# Shaping a nanobody against a halobacterial output domain

The target is a halobacterial output domain-containing protein, possibly just one domain of it.

Target sequence: MTDRDETTTERSPDADEPARGDTFGVGVHVTETELRFVVNVPSDIDSGWTDPDEFQRLVERATWERLDQEQVLRTIATHNPVDETVFLGRITLTPDGTVVAHDLREPVFDAE

Its site combines two helical stretches with neighboring strands and loops, mixing hydrophobic and charged side chains. The binder is a nanobody with three binding loops, CDR1 to CDR3.

Starting nanobody: EVQLVESGGGLVQAGGSLRLSCAASGSILSLFNSGWYRQAPGKQRVVVASITFKGKITYSNSVKGRFTISRDNAKNTVYLQMNSLKPEDTAVYYCWLKGLLSGDYWGQGTQVTVSS

Structure prediction before any mutation:
Amino acid sequence: MTDRDETTTERSPDADEPARGDTFGVGVHVTETELRFVVNVPSDIDSGWTDPDEFQRLVERATWERLDQEQVLRTIATHNPVDETVFLGRITLTPDGTVVAHDLREPVFDAE
Amino acid sequence: EVQLVESGGGLVQAGGSLRLSCAASGSILSLFNSGWYRQAPGKQRVVVASITFKGKITYSNSVKGRFTISRDNAKNTVYLQMNSLKPEDTAVYYCWLKGLLSGDYWGQGTQVTVSS
């Protein structure tokens, strides 16, 4: 079967070829003085990443481009206790910073 | 861009009081760690009082019981009420603020001079 959906778009989530990227879990860890963005790095990174600090920056940037950073941080700072890690979901990136997939969610606060 | 504007410094006699204010502006400052540092002539800048974004307050031993840090989140303003002032409190006082995921910001400093 050679029916491939090749388009002029360099970044196509519907491309027949497997996406060249790795999937990272992302969250926010609460300390007394910080909300730390944390990245769960897959043990089998396979996309040619050369700089660990580079994927940290790219993952974080891509996450905040898709979530409302101020609202997320306000919710977590207000409602989550110190020493908790709040899971925000997963994001798949290539080393050039292209997002090929994501499943991110803002934390929910029950205001009752 | 965070801008910090300090006010309330000046010359005061020993035993007197001053209230320092630090107004922060910028779109990212609804939640922050903050505090006051001071630098006496010829000495290193040291912490005086701090308040975390979770609300934990810490004072240096030299000011405990005399100084009170507070914060008005609606105005993005941090205060330092300084009572029972002593000549050794003479210093430039700096407001410090650290956003939850960003670096530190410092005010320009305000002089406090306590005469005997």

All structures and changes in binding here are computed, not measured. Numbering runs sequentially along each chain, not by an antibody scheme. Every swap is in the nanobody, and each mutant is built from and compared with the best design so far.

## Asparagine 33 to threonine, phenylalanine 53 to methionine, lysine 54 to arginine

Problem: Asn33 (CDR1) hydrogen-bonds to the backbone of target Thr33. In CDR2, Phe53 lies against target residues 32–35 and Ala77, while Lys54 bonds to the backbone of target Ala77 and Asn80. What do these swaps do?

Solution: Predicted binding holds level, so they are dropped. The pose shifts, with Met53 and Arg54 bonding to the backbone of target Thr33 and Glu32, respectively. Gains and losses probably cancel.

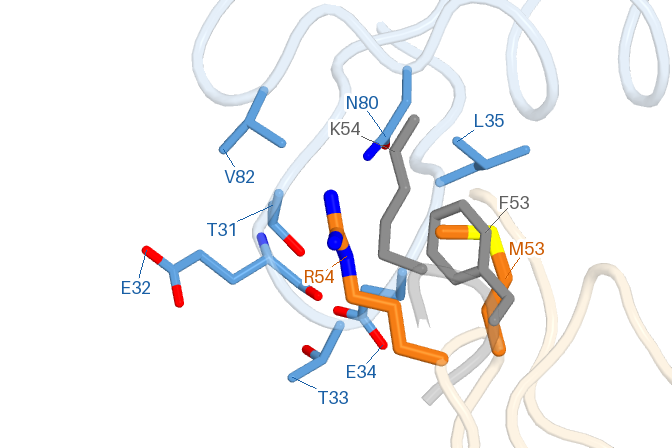
Phenylalanine 53 to methionine and lysine 54 to arginine near target Glu32 and Leu35, with old side chains gray, new ones orange and the target blue. Here and below, any dashes link polar atoms that lie close in one sampled model; the text counts only contacts that most of the models share.

## Leucine 100 to asparagine

Problem: Leu100 (CDR3) rests on target Leu35. How does an amide fare there?

Solution: The mutant is predicted to bind worse and has no reliable pose. A polar group probably makes a poor partner for leucine. Leu100 stays.

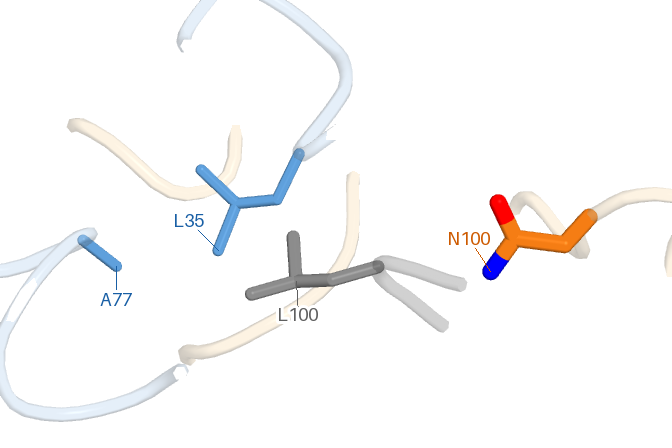
Leucine 100 to asparagine, overlaid on the earlier pose near target Leu35 and Ala77.

## Serine 27 to arginine, lysine 56 to asparagine, leucine 100 to arginine, leucine 101 to isoleucine

Problem: Ser27 (CDR1) has no steady partner. Lys56 (CDR2) touches target Glu32, Leu100 target Leu35, and Leu101 (CDR3) target Gln69 and Leu73. What follows?

Solution: The modelled interaction gets much weaker, with no settled pose, and the set is discarded. Charge beside target Leu35 is one suspect.

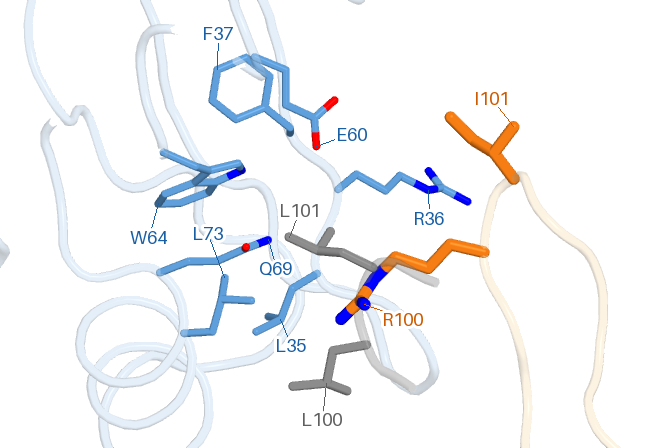
Leucine 100 to arginine and leucine 101 to isoleucine, overlaid near target Leu35 and Leu73.

## Lysine 54 to leucine, lysine 56 to arginine, lysine 98 to asparagine, leucine 100 to phenylalanine

Problem: Lys54 bonds to the target's backbone, Lys56 touches its Glu32 and Leu100 its Leu35. Lys98 (CDR3) lacks a steady contact. How does binding respond?

Solution: The set is predicted to impair binding severely and is dropped. With no trustworthy pose, contacts cannot single out a cause.

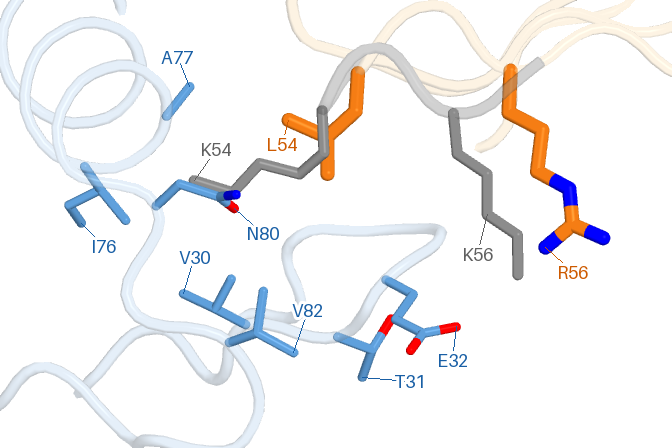
Lysine 54 to leucine and lysine 56 to arginine near target Glu32 and Asn80.

## Phenylalanine 53 to histidine

Problem: Phe53 spans target residues 32–35 and Ala77. Is another ring equivalent?

Solution: Histidine is predicted to diminish binding sharply, leaving the pose uncertain. Smaller and more polar, it likely covers target Leu35 and Ala77 poorly. Phe53 stays.

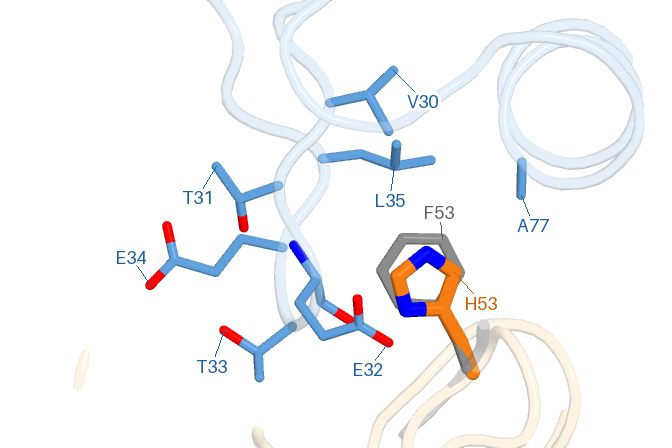
Phenylalanine 53 to histidine, overlaid near target Leu35 and Ala77.

## Phenylalanine 53 to valine, leucine 100 to isoleucine, leucine 101 to tryptophan

Problem: Phe53 and Leu100 both touch target Leu35, and Leu101 touches target Gln69 and Leu73. What do different hydrophobic shapes do?

Solution: This mutant is predicted to bind far worse and is set aside. No clear pose emerges, but shape may matter as well as hydrophobicity.

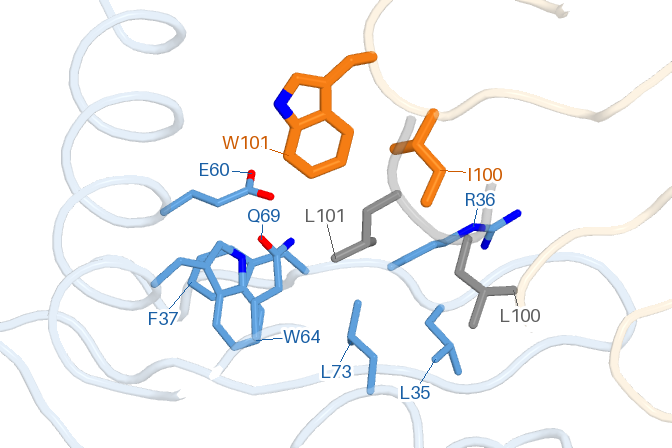
Leucine 100 to isoleucine and leucine 101 to tryptophan, overlaid near target Leu35 and Leu73.

## Serine 30 to asparagine

Problem: Ser30 (CDR1) makes no lasting contact. Does a longer polar group matter?

Solution: Predicted binding is essentially unchanged, and Ser30 stays. Asn30 only grazes target Arg74. The pose shifts toward target Glu70 while shedding contacts with target Glu32 and Thr33, apparently an even trade.

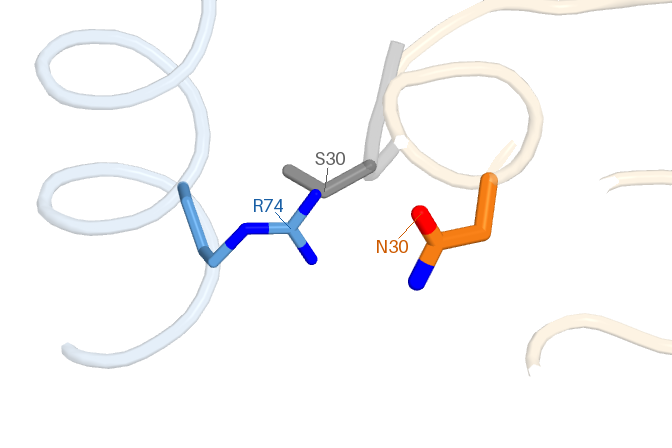
Serine 30 to asparagine near target Arg74, with the old binder overlaid on the new pose.

## Serine 30 to histidine, phenylalanine 53 to tryptophan, leucine 100 to phenylalanine

Problem: Ser30 is unengaged, while Phe53 and Leu100 share target Leu35. What happens with larger side chains?

Solution: The trio is predicted to boost binding and becomes the best design so far. Trp53 adds packing with target Val30 and a hydrogen bond to the backbone of target Thr31. Phe100 reaches the target's Leu35, Arg36, Phe37, Glu60, Trp64 and Leu73. His30 has no steady partner.

The pose shifts too, bringing the binder's Ile28 against target Glu70 and its Leu31 and Phe32 against target Leu73. Broader hydrophobic burial is a plausible reason for the gain, though no swap is tested alone.

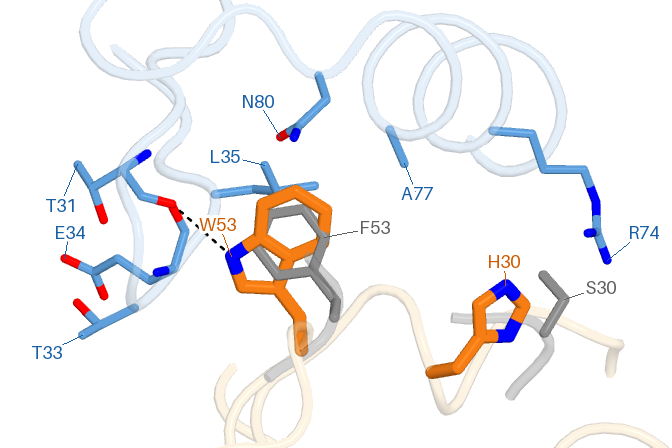
Phenylalanine 53 to tryptophan and serine 30 to histidine near target Thr31, Leu35 and Arg74.

## Isoleucine 28 to arginine, lysine 54 to valine, serine 102 to tyrosine

Problem: Ile28 (CDR1) touches target Glu70. Lys54 now forms a salt bridge with target Glu32, and Ser102 (CDR3) hydrogen-bonds to target Glu60. What is the effect?

Solution: The modelled interaction gets far weaker and its geometry unclear, so nothing is kept. Valine cannot form the salt bridge, and tyrosine may crowd the target helix.

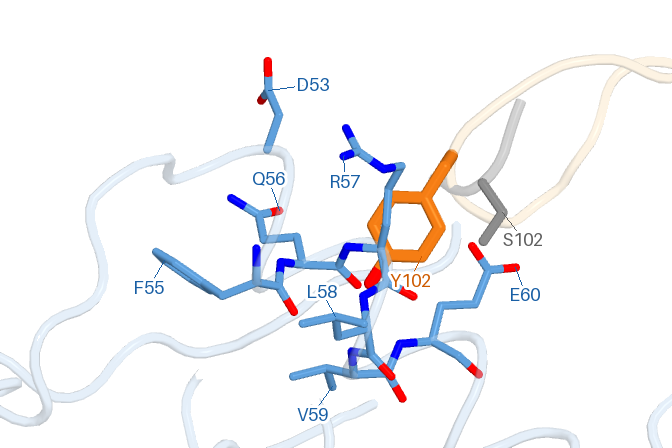
Serine 102 to tyrosine, overlaid near target Arg57 and Glu60.

## Histidine 30 to aspartate, leucine 31 to glutamine, leucine 101 to tryptophan

Problem: His30 is free, Leu31 (CDR1) meets target Leu73 and Arg74, and Leu101 now sits against target Phe37, Gln56 and Glu60. How does this combination fare?

Solution: It is predicted to impair binding greatly and is discarded. No dependable pose results, though glutamine's polarity or tryptophan's bulk could be responsible.

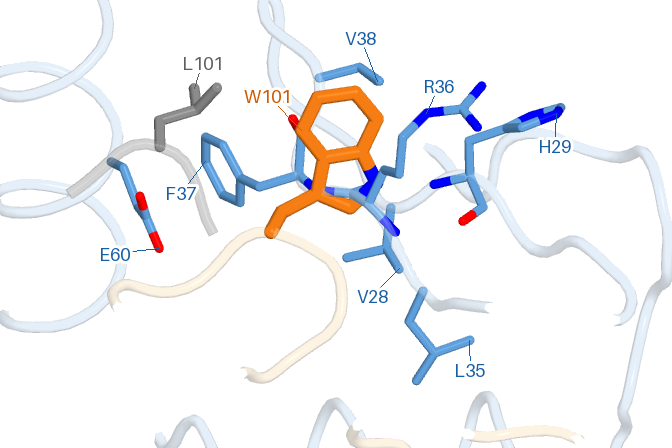
Leucine 101 to tryptophan, overlaid near target Phe37 and Glu60.

## Lysine 54 to aspartate, phenylalanine 100 to serine, leucine 101 to valine, serine 102 to alanine

Problem: Lys54 pairs with target Glu32, Phe100 and Leu101 cover target Phe37, and Ser102 bonds to target Glu60. What do smaller residues do?

Solution: The mutant is predicted to bind much worse, lacks a defined pose and is dropped. Aspartate probably repels target Glu32, while CDR3 gives up packing surface.

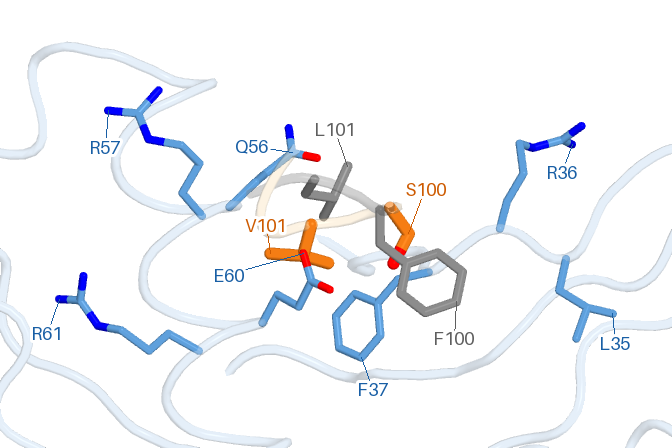
Phenylalanine 100 to serine and leucine 101 to valine, overlaid near target Phe37 and Glu60.

## Leucine 31 to lysine

Problem: Leu31 lies against target Leu73 and Arg74, with target Glu70 nearby. How does a positive charge fare?

Solution: This one swap is predicted to diminish binding steeply, and the pose becomes doubtful. Lysine likely suits neither the target's hydrophobic Leu73 nor its positive Arg74. Leu31 stays.

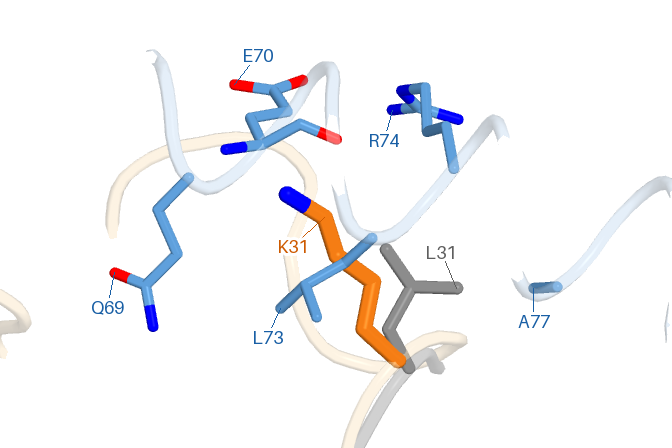
Leucine 31 to lysine, overlaid near target Glu70, Leu73 and Arg74.

## Lysine 54 to leucine

Problem: Lys54 both packs against target Glu32 and pairs with its charge. What if only packing is possible?

Solution: The modelled interaction gets weaker, so Lys54 stays. Leu54 still touches target Glu32, which suggests that the missing salt bridge accounts for the loss.

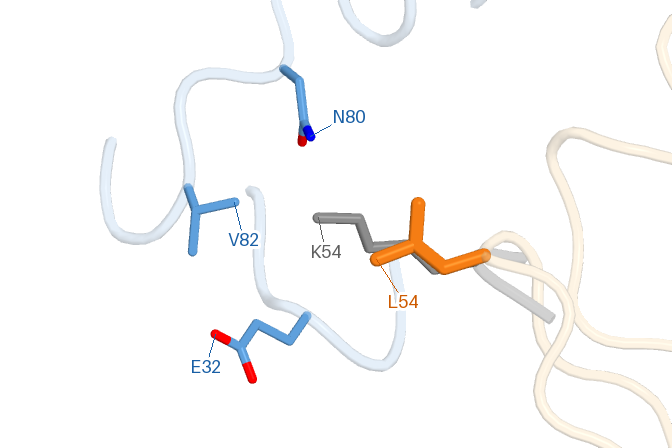
Lysine 54 to leucine near target Glu32, Asn80 and Val82.

## Leucine 31 to phenylalanine, tryptophan 53 to tyrosine, lysine 54 to leucine, glycine 99 to proline

Problem: Leu31 touches target Leu73, Trp53 covers target Val30 and Leu35, and Lys54 pairs with target Glu32. Gly99 (CDR3) has no steady partner. What results?

Solution: Together the swaps are predicted to impair binding heavily, and none is kept. The pose is unresolved. Leu54 is unfavorable even alone, and proline may distort CDR3.

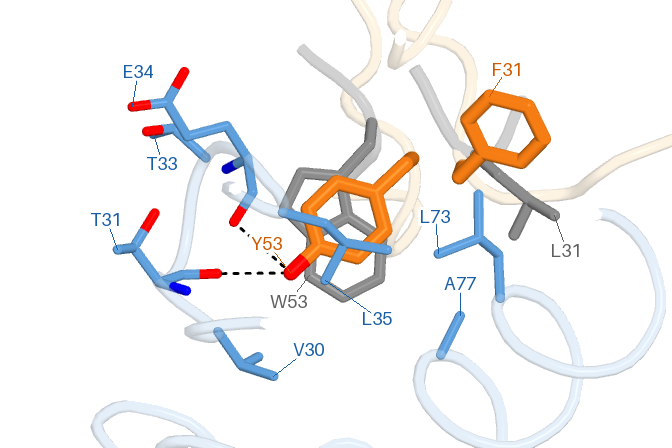
Tryptophan 53 to tyrosine and leucine 31 to phenylalanine near target Leu35 and Leu73.

## Serine 27 to proline, leucine 31 to lysine, serine 102 to glycine

Problem: Ser27 brushes target Glu70 and Arg74, Leu31 meets target Leu73, and Ser102 bonds to target Glu60. How does binding change?

Solution: The mutant is predicted to bind far worse, with no convincing pose, and is discarded. Lys31 could explain this by itself.

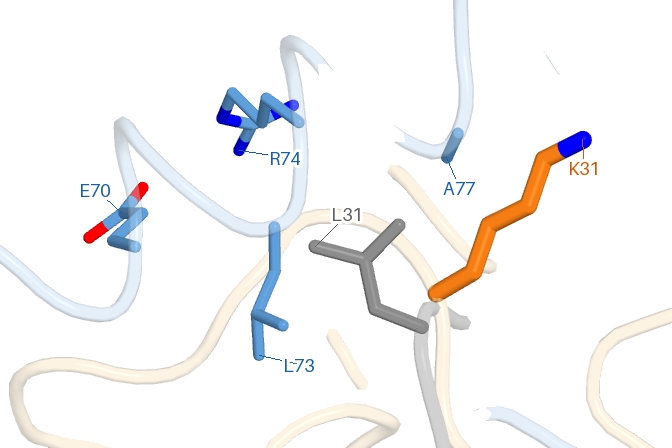
Leucine 31 to lysine, overlaid near target Leu73 and Arg74.

## Serine 102 to asparagine

Problem: Ser102 hydrogen-bonds to target Glu60 through both backbone and side chain. What does an amide change?

Solution: Asparagine is predicted to improve binding and joins the best design so far. It keeps both bonds, packs against target Arg57, and adds bonds to that residue's backbone and to target Arg61. An amide both donates and accepts hydrogen bonds, and its extra reach probably suits this charged helix.

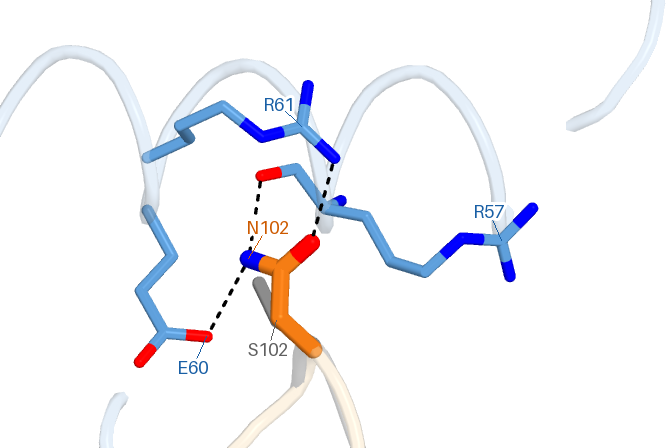
Serine 102 to asparagine near target Arg57, Glu60 and Arg61.

## Asparagine 102 to threonine

Problem: Asn102 links target Arg57, Glu60 and Arg61. How does a branched hydroxyl side chain compare?

Solution: Threonine is predicted to diminish binding, so Asn102 stays. Thr102 packs against target Arg57 and Glu60, but only its backbone bond to the latter survives. The lost hydrogen bonds are the likely cause.

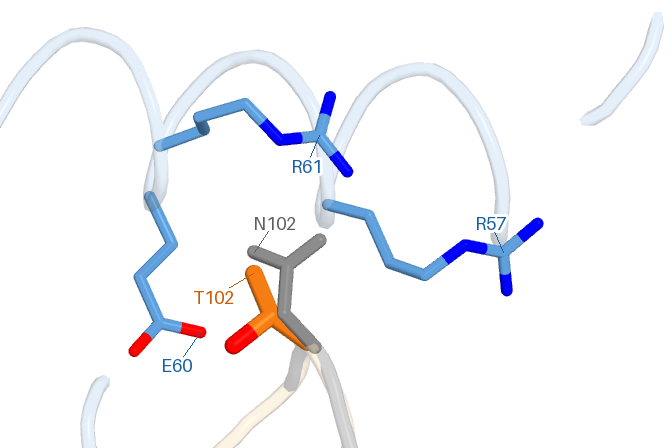
Asparagine 102 to threonine near target Arg57, Glu60 and Arg61.

## Serine 27 to lysine, leucine 31 to phenylalanine, asparagine 33 to isoleucine, serine 34 to threonine

Problem: In CDR1, Ser27's backbone bonds to target Glu70, Leu31 touches target Leu73 and Arg74, and Asn33 bonds to the backbone of target Thr33. Ser34 is unengaged. What follows?

Solution: The modelled interaction gets stronger, and all four swaps are carried forward. Phe31 extends its packing to target Ala77, and Ile33 lies against target Glu34. Lys27 only skims the target, and Thr34 has no steady contact. Added packing may outweigh two lost hydrogen bonds, but the credit cannot be divided.

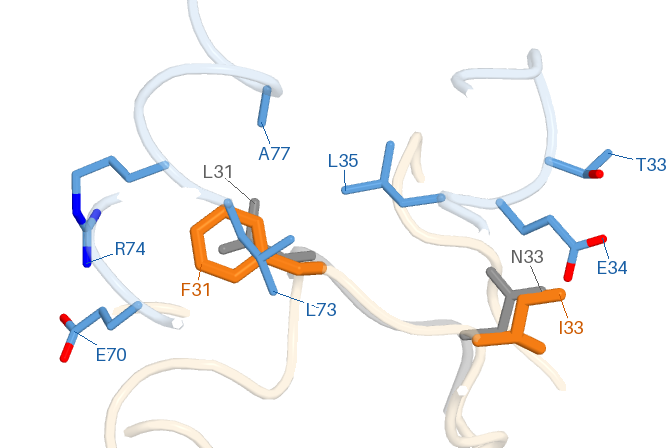
Leucine 31 to phenylalanine and asparagine 33 to isoleucine near target Glu34, Leu73 and Ala77.

## Phenylalanine 31 to leucine, threonine 52 to asparagine, lysine 54 to leucine, phenylalanine 100 to leucine

Problem: Phe31 and Phe100 share target Leu73, Thr52 (CDR2) touches target Thr33, and Lys54 pairs with target Glu32. How does this mutant fare?

Solution: It is predicted to bind much worse and is dropped. No firm pose appears, plausibly because two rings and a salt bridge go at once.

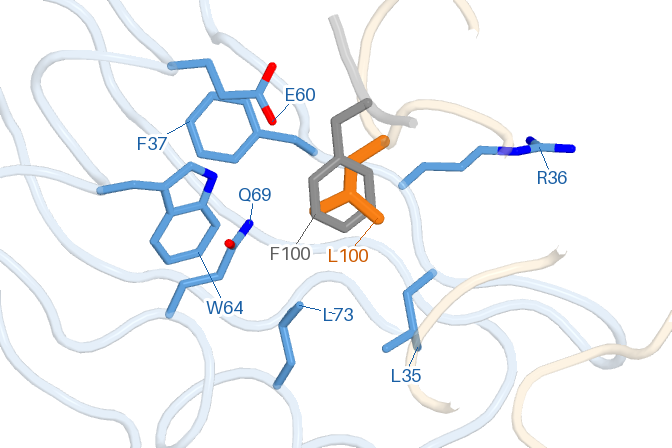
Phenylalanine 100 to leucine near target Phe37, Trp64 and Leu73.

## What this target wants from a binder

The best design overall carries Lys27, His30, Phe31, Ile33, Thr34, Trp53, Phe100 and Asn102. It is predicted to bind far better than the starting nanobody, with a confidently modelled interface.

Final nanobody: EVQLVESGGGLVQAGGSLRLSCAASGKILHFFITGWYRQAPGKQRVVVASITWKGKITYSNSVKGRFTISRDNAKNTVYLQMNSLKPEDTAVYYCWLKGFLNGDYWGQGTQVTVSS

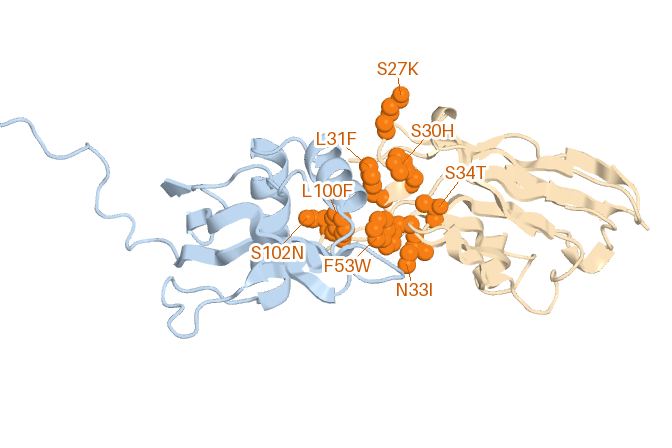
The final complex, with the target pale blue, the binder pale orange and changed side chains as orange spheres.

The predictions favor large hydrophobic side chains at three binder positions: Phe31 against target Leu73 and Ala77, Trp53 over target Val30 and Leu35, and Phe100 among target Leu35, Phe37, Trp64 and Leu73. Each arrives with other swaps, so its individual worth is inferred. Leu101 adds packing against target Phe37.

Around this core, the predictions favor matched polar partners. Single swaps support a positive Lys54 facing target Glu32 and an amide at 102 linking target Arg57, Glu60 and Arg61. The binder's Lys98 also forms a salt bridge with target Glu34.

The clearest swaps to avoid are lysine at 31, histidine at 53, leucine at 54, asparagine at 100 and threonine at 102, each of which is predicted to impair binding on its own.